Tuning a nanobody against the GSK3-beta interaction protein of Microplitis

The target was the GSK3-beta interaction protein from Microplitis, or possibly one domain of it. The site was mostly helical, with a few loop residues, and mixed aromatic and aliphatic side chains with charged ones.

Target sequence: MIHEEKVLDENEWKIEAQAIINDVKNHVLEINISHKLPSTNNKIYLNLTTLEGFKYTIEVSSAGFSIIADQHDTITNTRTQVFETPYGLLDSISEKYRESFGNDLIDKLNNLSDS

The starting binder was a nanobody of 121 residues: QVQLQESGGGLVQPGGSLRLSCAASGRLSNATLRSWFRQAPGKEREFVAVALDWSDRQFYADSVQGRFTVSRDDAKNTVYLQMNSLKPEDTAVYYCAILRMIRFLDLEPYWGQGTQVTVSS

The two are predicted to dock like this:
């Protein structure tokens, strides 16, 4: 599918970021939109604390998800690879996320009903 | 939108092996799971194995752990189930399923037609 990229405003980025937060919040200690790092029409920043207690700043844009700091509310010149999904990013940095997600996935698969 | 073609089922003796294939056509995304389920006569469908499209992780039901291996060939849009050390209790119709993750762990299944596996002496 090819169509013109829609320019998201600040509110639309906040709505999209909140949906991501709601999706993964039970598998991390903390994930929130950064109030110190301003969103733009191109990106928004999330503060993550993994179940292990490790802290990160995540940049979210049309390119995907990347870690830009090992602290909250921080931008550095260092950037991880860009992940297409938040699940891939979390898989890469958090053993307890991998376990927590895996347990929930198995439960869902064991209860999957025919549509 | 997604069409599934399963193959590889059949009759095999206990201790034998089979390899199931499931070719998919249509659109797939990185938030997709490729999986196998099975249903024995008179029983509910049960999970067997799953591969995640966004990582190299695979998960297995306890009853098949160490005997079955799920794998993908992304170029052919195909998922495989290698079944080794087969037992009579593995007798079932095996279903390929493509599971789209609509929202986090909200899985929308697309089922294949099923292929019969019979393990009998």
């Amino acid at each position: 599918m090819i169509h013109e990229e829609k320019v998201l405003d600040e509110n639309e980025w906040k709505i999209e970021a909140q949906a991501i937060i709601n999706d993964v919040k039970n598998h991390v200690l903390e994930i929130n939109i950064s109030h110190k790092l301003p969103s733009t029409n191109n990106k928004i920043y999330l503060n993550l604390t993994t179940l292990e207690g490790f802290k990160y700043t995540i940049e979210v844009s049309s390119a995907g998800f990347s870690i830009i700091a090992d602290q909250h509310d921080t931008i550095t010149n260092t950037r991880t690879q860009v992940f297409e999904t938040p699940y891939g990013l979390l898989d890469s940095i958090s053993e307890k996320y991998r376990e927590s997600f895996g347990n929930d996935l198995i439960d869902k698969l064991n209860n999957l009903s025919d549509s | 939108q997604v069409q599934l073609q399963e193959s590889g089922g059949g009759l095999v003796q206990p201790g034998g092996s089979l390899r199931l294939s499931c070719a998919a056509s249509g659109r797939l995304s990185n938030a997709t799971l490729r999986s196998w389920f099975r249903q024995a006569p008179g029983k509910e469908r049960e999970f067997v194995a799953v591969a995640l499209d966004w990582s190299d992780r695979q998960f297995y039901a306890d009853s098949v752990q160490g005997r079955f291996t799920v794998s993908r060939d992304d170029a052919k849009n195909t998922v495989y189930l290698q079944m080794n050390s087969l037992k009579p209790e593995d007798t079932a119709v095996y279903y390929c399923a493509i599971l789209r993750m609509i929202r986090f762990l909200d899985l929308e299944p697309y089922w294949g037609q099923g292929t019969q596996v019979t393990v009998s002496s």

Numbering runs sequentially along each chain and follows no antibody scheme. All structures here, and all gains, losses and ties, were computed rather than measured. Each round mutated the best design so far, the template.

The first round put glycine in place of Leu107 in CDR3, which was predicted to leave the complex about as stable. The leucine had only grazed the target's last helix, and glycine made no lasting contact, so there was probably little to lose. The starting design remained the template.

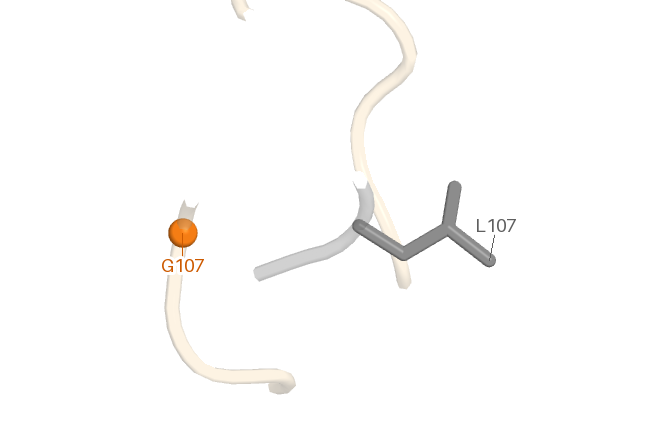
Glycine in place of Leu107, with the old binder laid onto the new pose and no target residue near enough to draw; in close-ups the old side chain is gray, the new one orange and target residues blue. The close-ups each come from a single predicted structure, whose polar contacts are dashed; the discussion ignores those that don't recur across predictions.

Glutamine in place of Trp54 in CDR2 came next, and strongly disfavored binding in the model. The tryptophan had rested against the target's Tyr87 and Phe101. Glutamine gave up both for a hydrogen bond to the target's Glu84, apparently a poor exchange for covering aromatic surface.

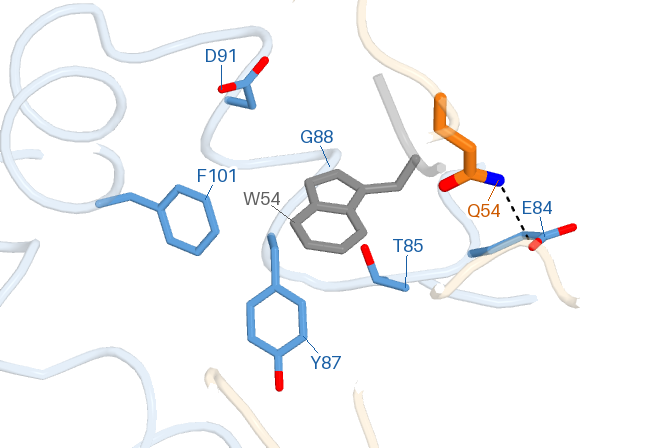
Glutamine in place of Trp54, with the target's Glu84, Tyr87 and Phe101.

Round three grafted in asparagine for Trp54 and glutamate for Arg57 in CDR2, with lysine for Phe104 in CDR3, and greatly loosened the predicted grip. Asparagine found no stable partner. Arg57 had formed a salt bridge with the target's Asp91; glutamate paired with the target's Arg98 instead, but brought a like charge near Asp91. Phe104 had nestled among the target's Asp23, Val24, His27, Tyr87 and Phe101, whereas lysine only skimmed the edge. Any of these could have contributed.

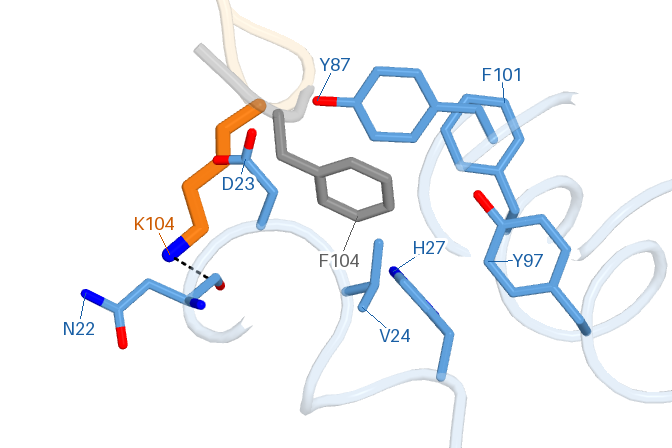
Lysine in place of Phe104, with the target's Asp23, Val24, His27, Tyr87 and Phe101.

With asparagine in place of Trp54 on its own, the binder was expected to bind much more weakly. The aromatic contacts vanished again, and the binder's Met101 also lost the target's Tyr87. This mutation alone sufficed for a large loss, suggesting that a small polar side chain could not replace the ring.

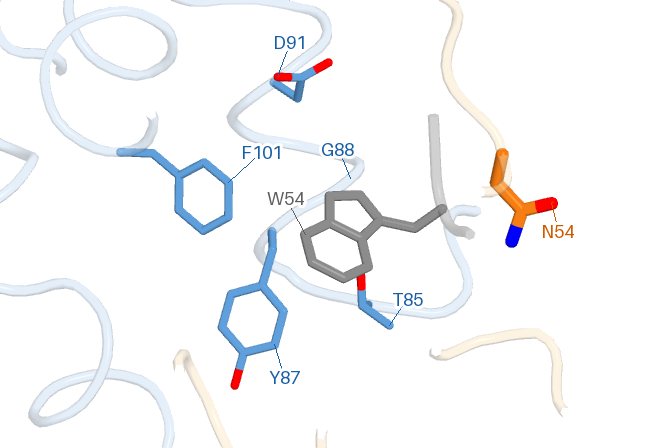
Asparagine in place of Trp54, with the target's Tyr87, Asp91 and Phe101.

The fifth round combined histidine in place of Trp54 with two CDR3 mutations, phenylalanine for Leu99 and valine for Phe104, and sharply destabilized the modelled complex. Histidine hardly reached the target, and valine retained only Asp23 and Tyr87 of the old partners. Phe99 kept the leucine's contact with the target's Leu112 and added Leu109, but the whole pose shifted, making blame hard to assign.

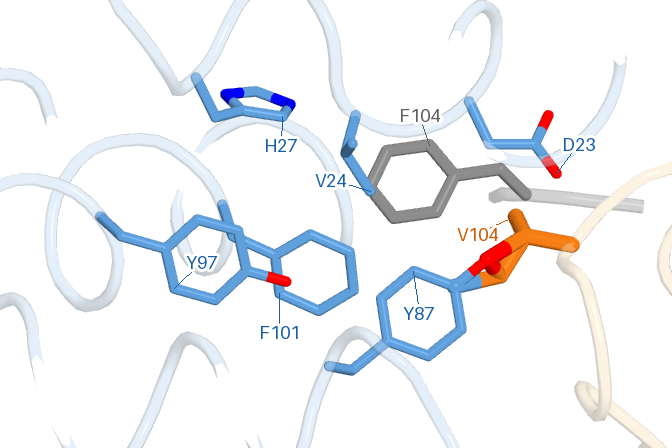
Valine in place of Phe104, with the target's Asp23, His27, Tyr87 and Phe101.

Isoleucine in place of Leu33 in CDR1, with alanine for Phe104 and lysine for Leu105 in CDR3, was computed to be roughly binding-neutral. Isoleucine preserved the contact with the target's Leu105, while alanine surrendered nearly all the ring's contacts. The binder's Leu105 had lain along the target's Phe101, Asp104, Leu105 and Lys108; lysine instead made a salt bridge to Asp104 and a hydrogen bond to His27. These polar links may have offset the missing ring. The template stayed unchanged.

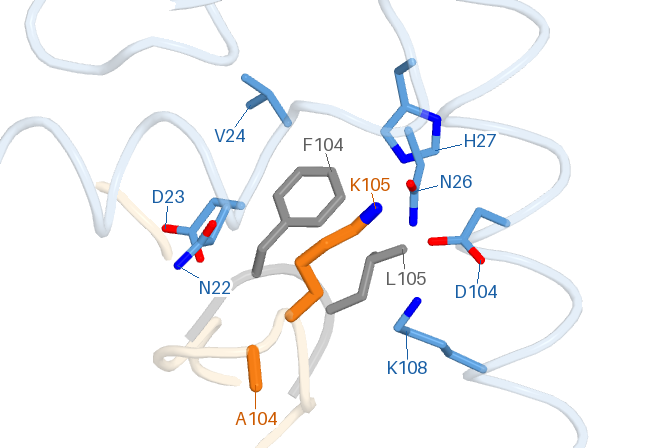
Lysine in place of Leu105 and alanine in place of Phe104, with the target's Asp23, His27, Asp104 and Lys108.

Round seven put tyrosine in place of Phe104, which improved the predicted grip. The ring kept most of its neighbors and gained hydrogen bonds to the target's His27 and Asp104, plus a backbone hydrogen bond with Tyr87. A hydroxyl on a ring seemed well suited to this aromatic pocket with a polar rim. The binder's Trp54 also gained a hydrogen bond to the target's Asp91. This design became the template.

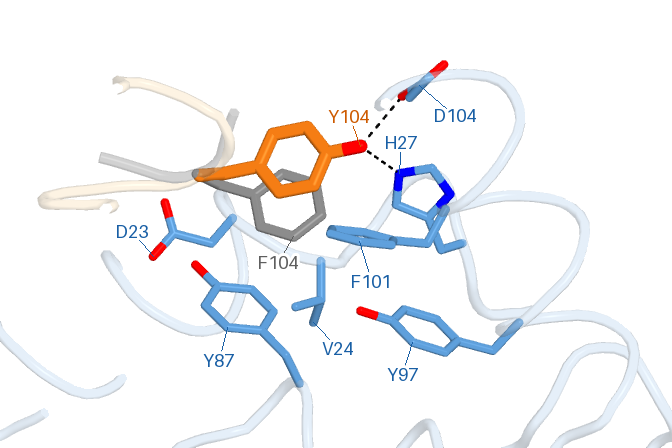
Tyrosine in place of Phe104, with the target's His27, Tyr87, Phe101 and Asp104.

Following tyrosine in place of Ala31 and asparagine in place of Leu33 in CDR1, plus alanine in place of Phe59 in CDR2, predicted binding was far weaker. No reliable pose emerged, so only the old contacts offered clues. Ala31 had just brushed the target, but Leu33 had touched its Leu105, and Phe59 had covered its Gly102, Leu105 and Ile106. Stripping hydrophobic cover from that helix was a plausible cause.

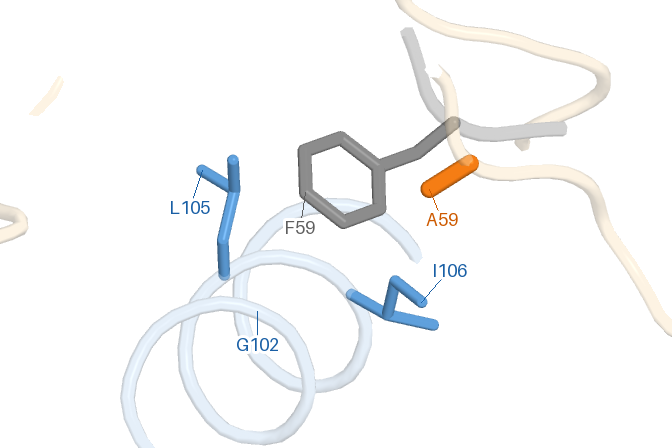
Alanine in place of Phe59, with the target's Gly102, Leu105 and Ile106.

The ninth round put tryptophan in place of both Leu33 and CDR2's Val50, and tyrosine in place of the binder's Leu105, heavily destabilizing the predicted complex. Again the binder could not be placed with confidence. These aliphatic residues had fitted against the target's last helix, around Leu105 and Leu109, and the larger rings may have overcrowded it.

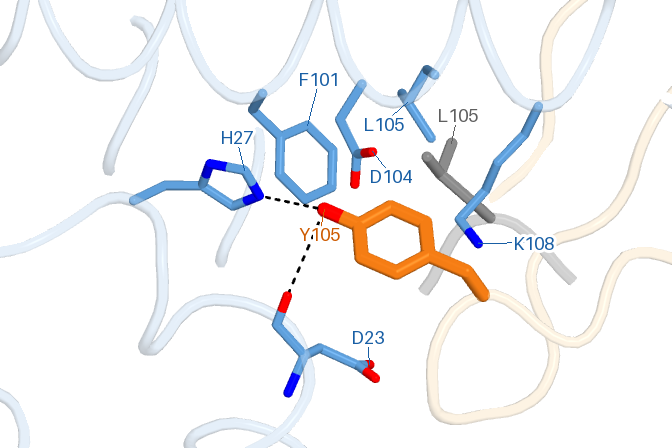
Tyrosine in place of the binder's Leu105, with the target's Phe101, Asp104, Leu105 and Lys108.

Applied together, alanine in place of Leu33, tyrosine in place of Trp54 and glutamate in place of CDR3's Arg103 strongly disfavored binding in the calculation. Alanine no longer reached the target's Leu105. Tyrosine stayed against the target's Tyr87 and Gly88 but lost Phe101. Glutamate forfeited the arginine's salt bridges to the target's Glu16 and Asp23, and was presumably unwelcome near those acids. The effects could not be separated.

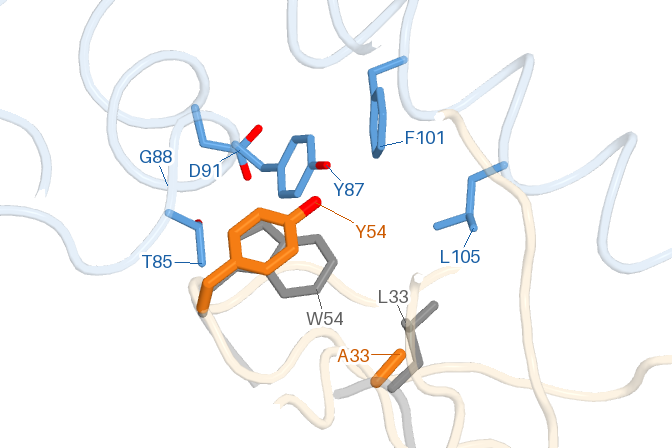
Tyrosine in place of Trp54 and alanine in place of Leu33, with the target's Tyr87, Phe101 and Leu105.

Grafting proline in place of Ser29 in CDR1 left the modelled grip essentially unchanged. Neither residue engaged the target consistently, and the loop seemed to tolerate the stiffer backbone, although neighboring Asn30 eased away from the target's Glu84. The proline was not carried forward.

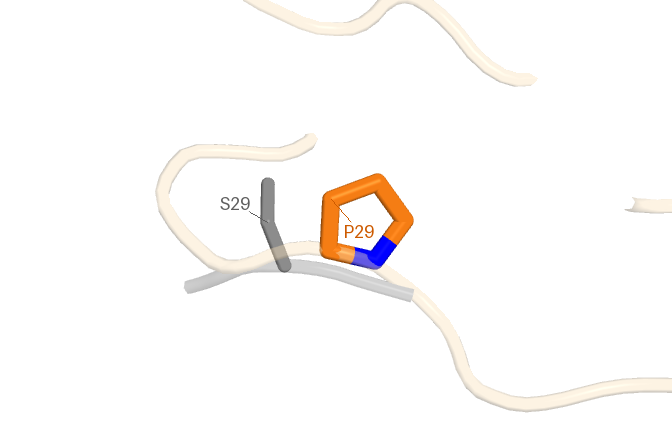
Proline in place of Ser29, with no target residue near enough to draw.

After lysine went in place of Arg57 in round twelve, the binder was predicted to bind more weakly. Lysine still lay against the target's Arg98, a like charge, but lost the salt bridge to Asp91 and the hydrogen bond to Arg98's backbone. Positive charge alone seemed insufficient; arginine's longer reach and forked tip probably let it serve both partners.

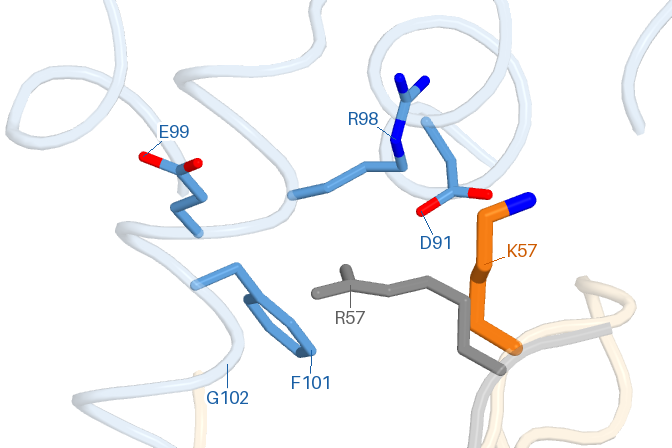
Lysine in place of Arg57, with the target's Asp91 and Arg98.

The next round put alanine in place of CDR1's Asn30, phenylalanine in place of Trp54 and glycine in place of Arg103, and stabilized the computed complex. Alanine still touched the target's Glu84, without the asparagine's hydrogen bond. Phenylalanine kept the target's Tyr87, Gly88 and Phe101 but dropped the bond to Asp91, and glycine abandoned the arginine's salt bridges. Meanwhile the binder's Met101 reached the target's Phe101, and Tyr104 reached the target's Tyr97 while losing its hydrogen bond to His27. Closer hydrophobic packing may have outweighed the polar losses, though no single mutation could be credited. All three entered the template.

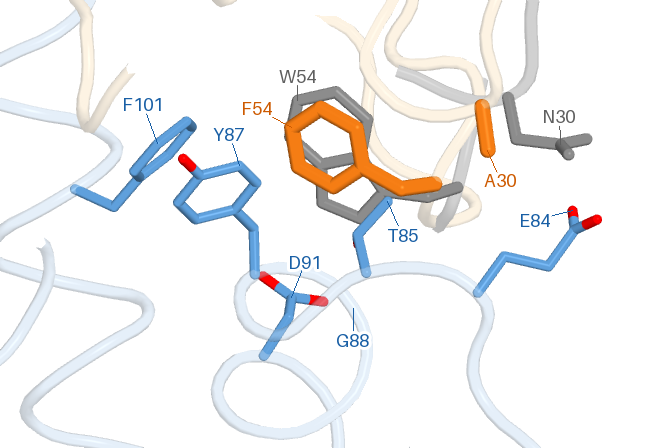
Phenylalanine in place of Trp54 and alanine in place of Asn30, with the target's Glu84, Tyr87, Gly88 and Phe101.

Threonine in place of both Arg57 and the binder's Leu105, with asparagine in place of Leu99, was predicted to disfavor binding severely. Thr57 offered the target's Asp91 a hydrogen bond where there had been a salt bridge, and let go of Arg98. Asn99 and Thr105 made only glancing contacts where the leucines had leaned on the target's last helix, probably leaving hydrophobic surface poorly covered.

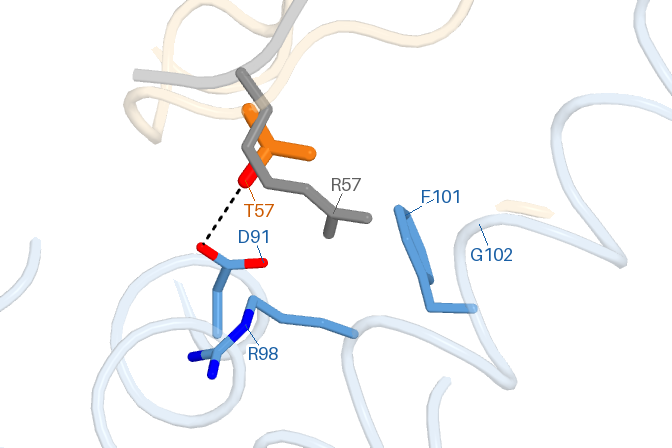
Threonine in place of Arg57, with the target's Asp91 and Arg98.

Grafted alone, asparagine in place of Leu99 greatly loosened the computed grip. Firm contact with the target's Leu112 dwindled to a brush, and the binder's Tyr104 lost Tyr97 and its backbone hydrogen bond with Tyr87 on the target. A polar amide seemed ill suited to this leucine surface, and may have unsettled the rest of CDR3.

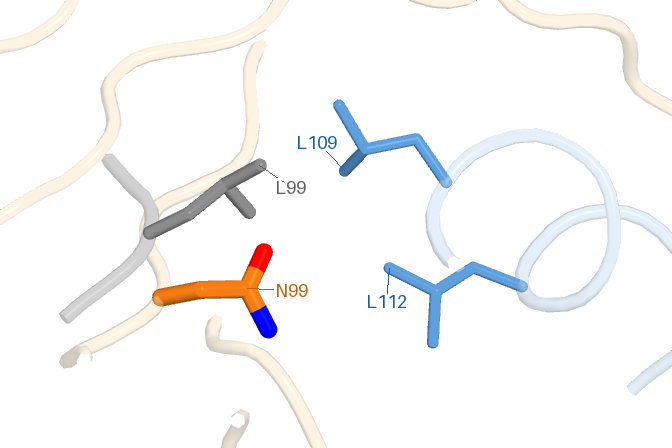
Asparagine in place of Leu99, with the target's Leu109 and Leu112.

With isoleucine in place of Met101 in CDR3, predicted binding was much weaker. Isoleucine held the target's Tyr87 but missed Phe101, and the binder's Tyr104 again lost contacts, including the target's His27 and Tyr97. Both side chains are hydrophobic, so shape was the likelier issue: flexible, unbranched methionine could reach where a beta-branched residue could not.

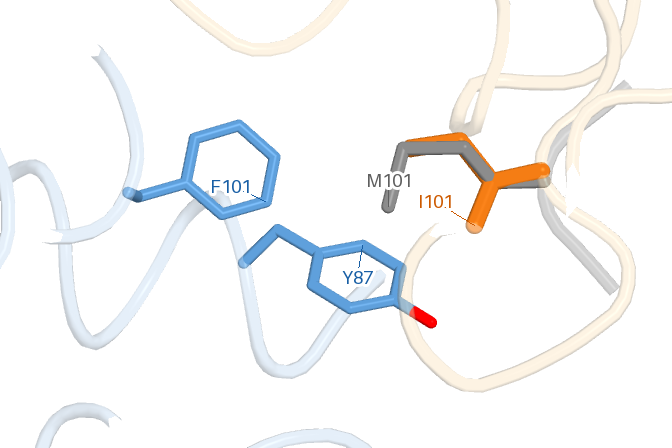
Isoleucine in place of Met101, with the target's Tyr87 and Phe101.

Round seventeen put valine in place of Leu52 in CDR2, leaving the modelled complex about as stable as before. Leucine had only skirted the target's Phe101 and Leu105. Valine settled against Phe101, but the binder's Phe54 lost the target's Gly88, and the small shifts apparently balanced. The template kept its leucine.

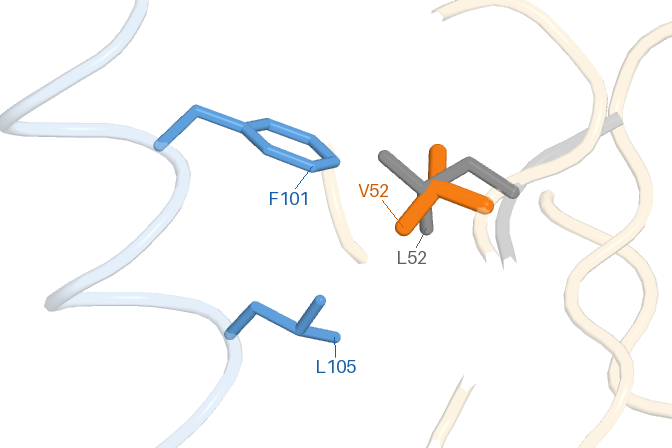
Valine in place of Leu52, with the target's Phe101 and Leu105.

The best design overall came from round thirteen and carried Ala30, Phe54, Gly103 and Tyr104. It was predicted to bind far better than the starting nanobody, with a confidently modelled interface.

Final sequence: QVQLQESGGGLVQPGGSLRLSCAASGRLSAATLRSWFRQAPGKEREFVAVALDFSDRQFYADSVQGRFTVSRDDAKNTVYLQMNSLKPEDTAVYYCAILRMIGYLDLEPYWGQGTQVTVSS

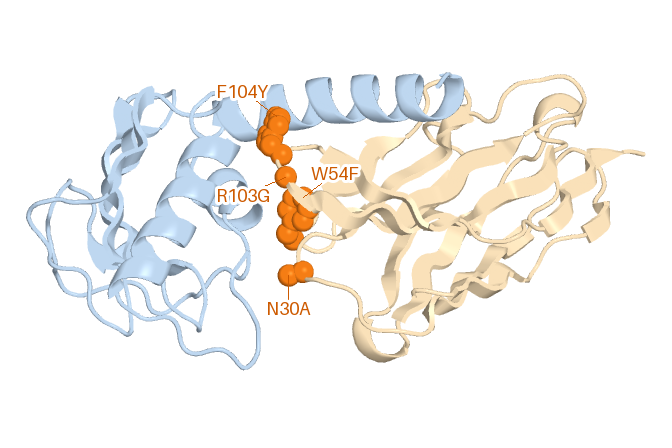
The final complex, with the target pale blue, the binder pale orange and side chains that differ from the start as orange spheres.

For this target, the predictions favored close hydrophobic cover of Tyr87, Phe101 and the last helix. On the binder, that meant a hydrophobic ring at 54, methionine at 101 and leucine at 99. The best design also retained Leu33, Val50, Phe59, Leu105 and the framework's Phe37 and Phe47 along that helix, though none was tested alone. Polar contacts were favored at the rim, with tyrosine at 104 bonding to the target's Asp104 and arginine at 57 spanning its Asp91 and Arg98. Binder positions 29, 52 and 107 tolerated the mutations tried, and the salt bridges from 103 were dispensable in one combination. The predictions argued against polar amides at 54 or 99, isoleucine at 101, lysine at 57, and loading several bulky rings against the helix at once.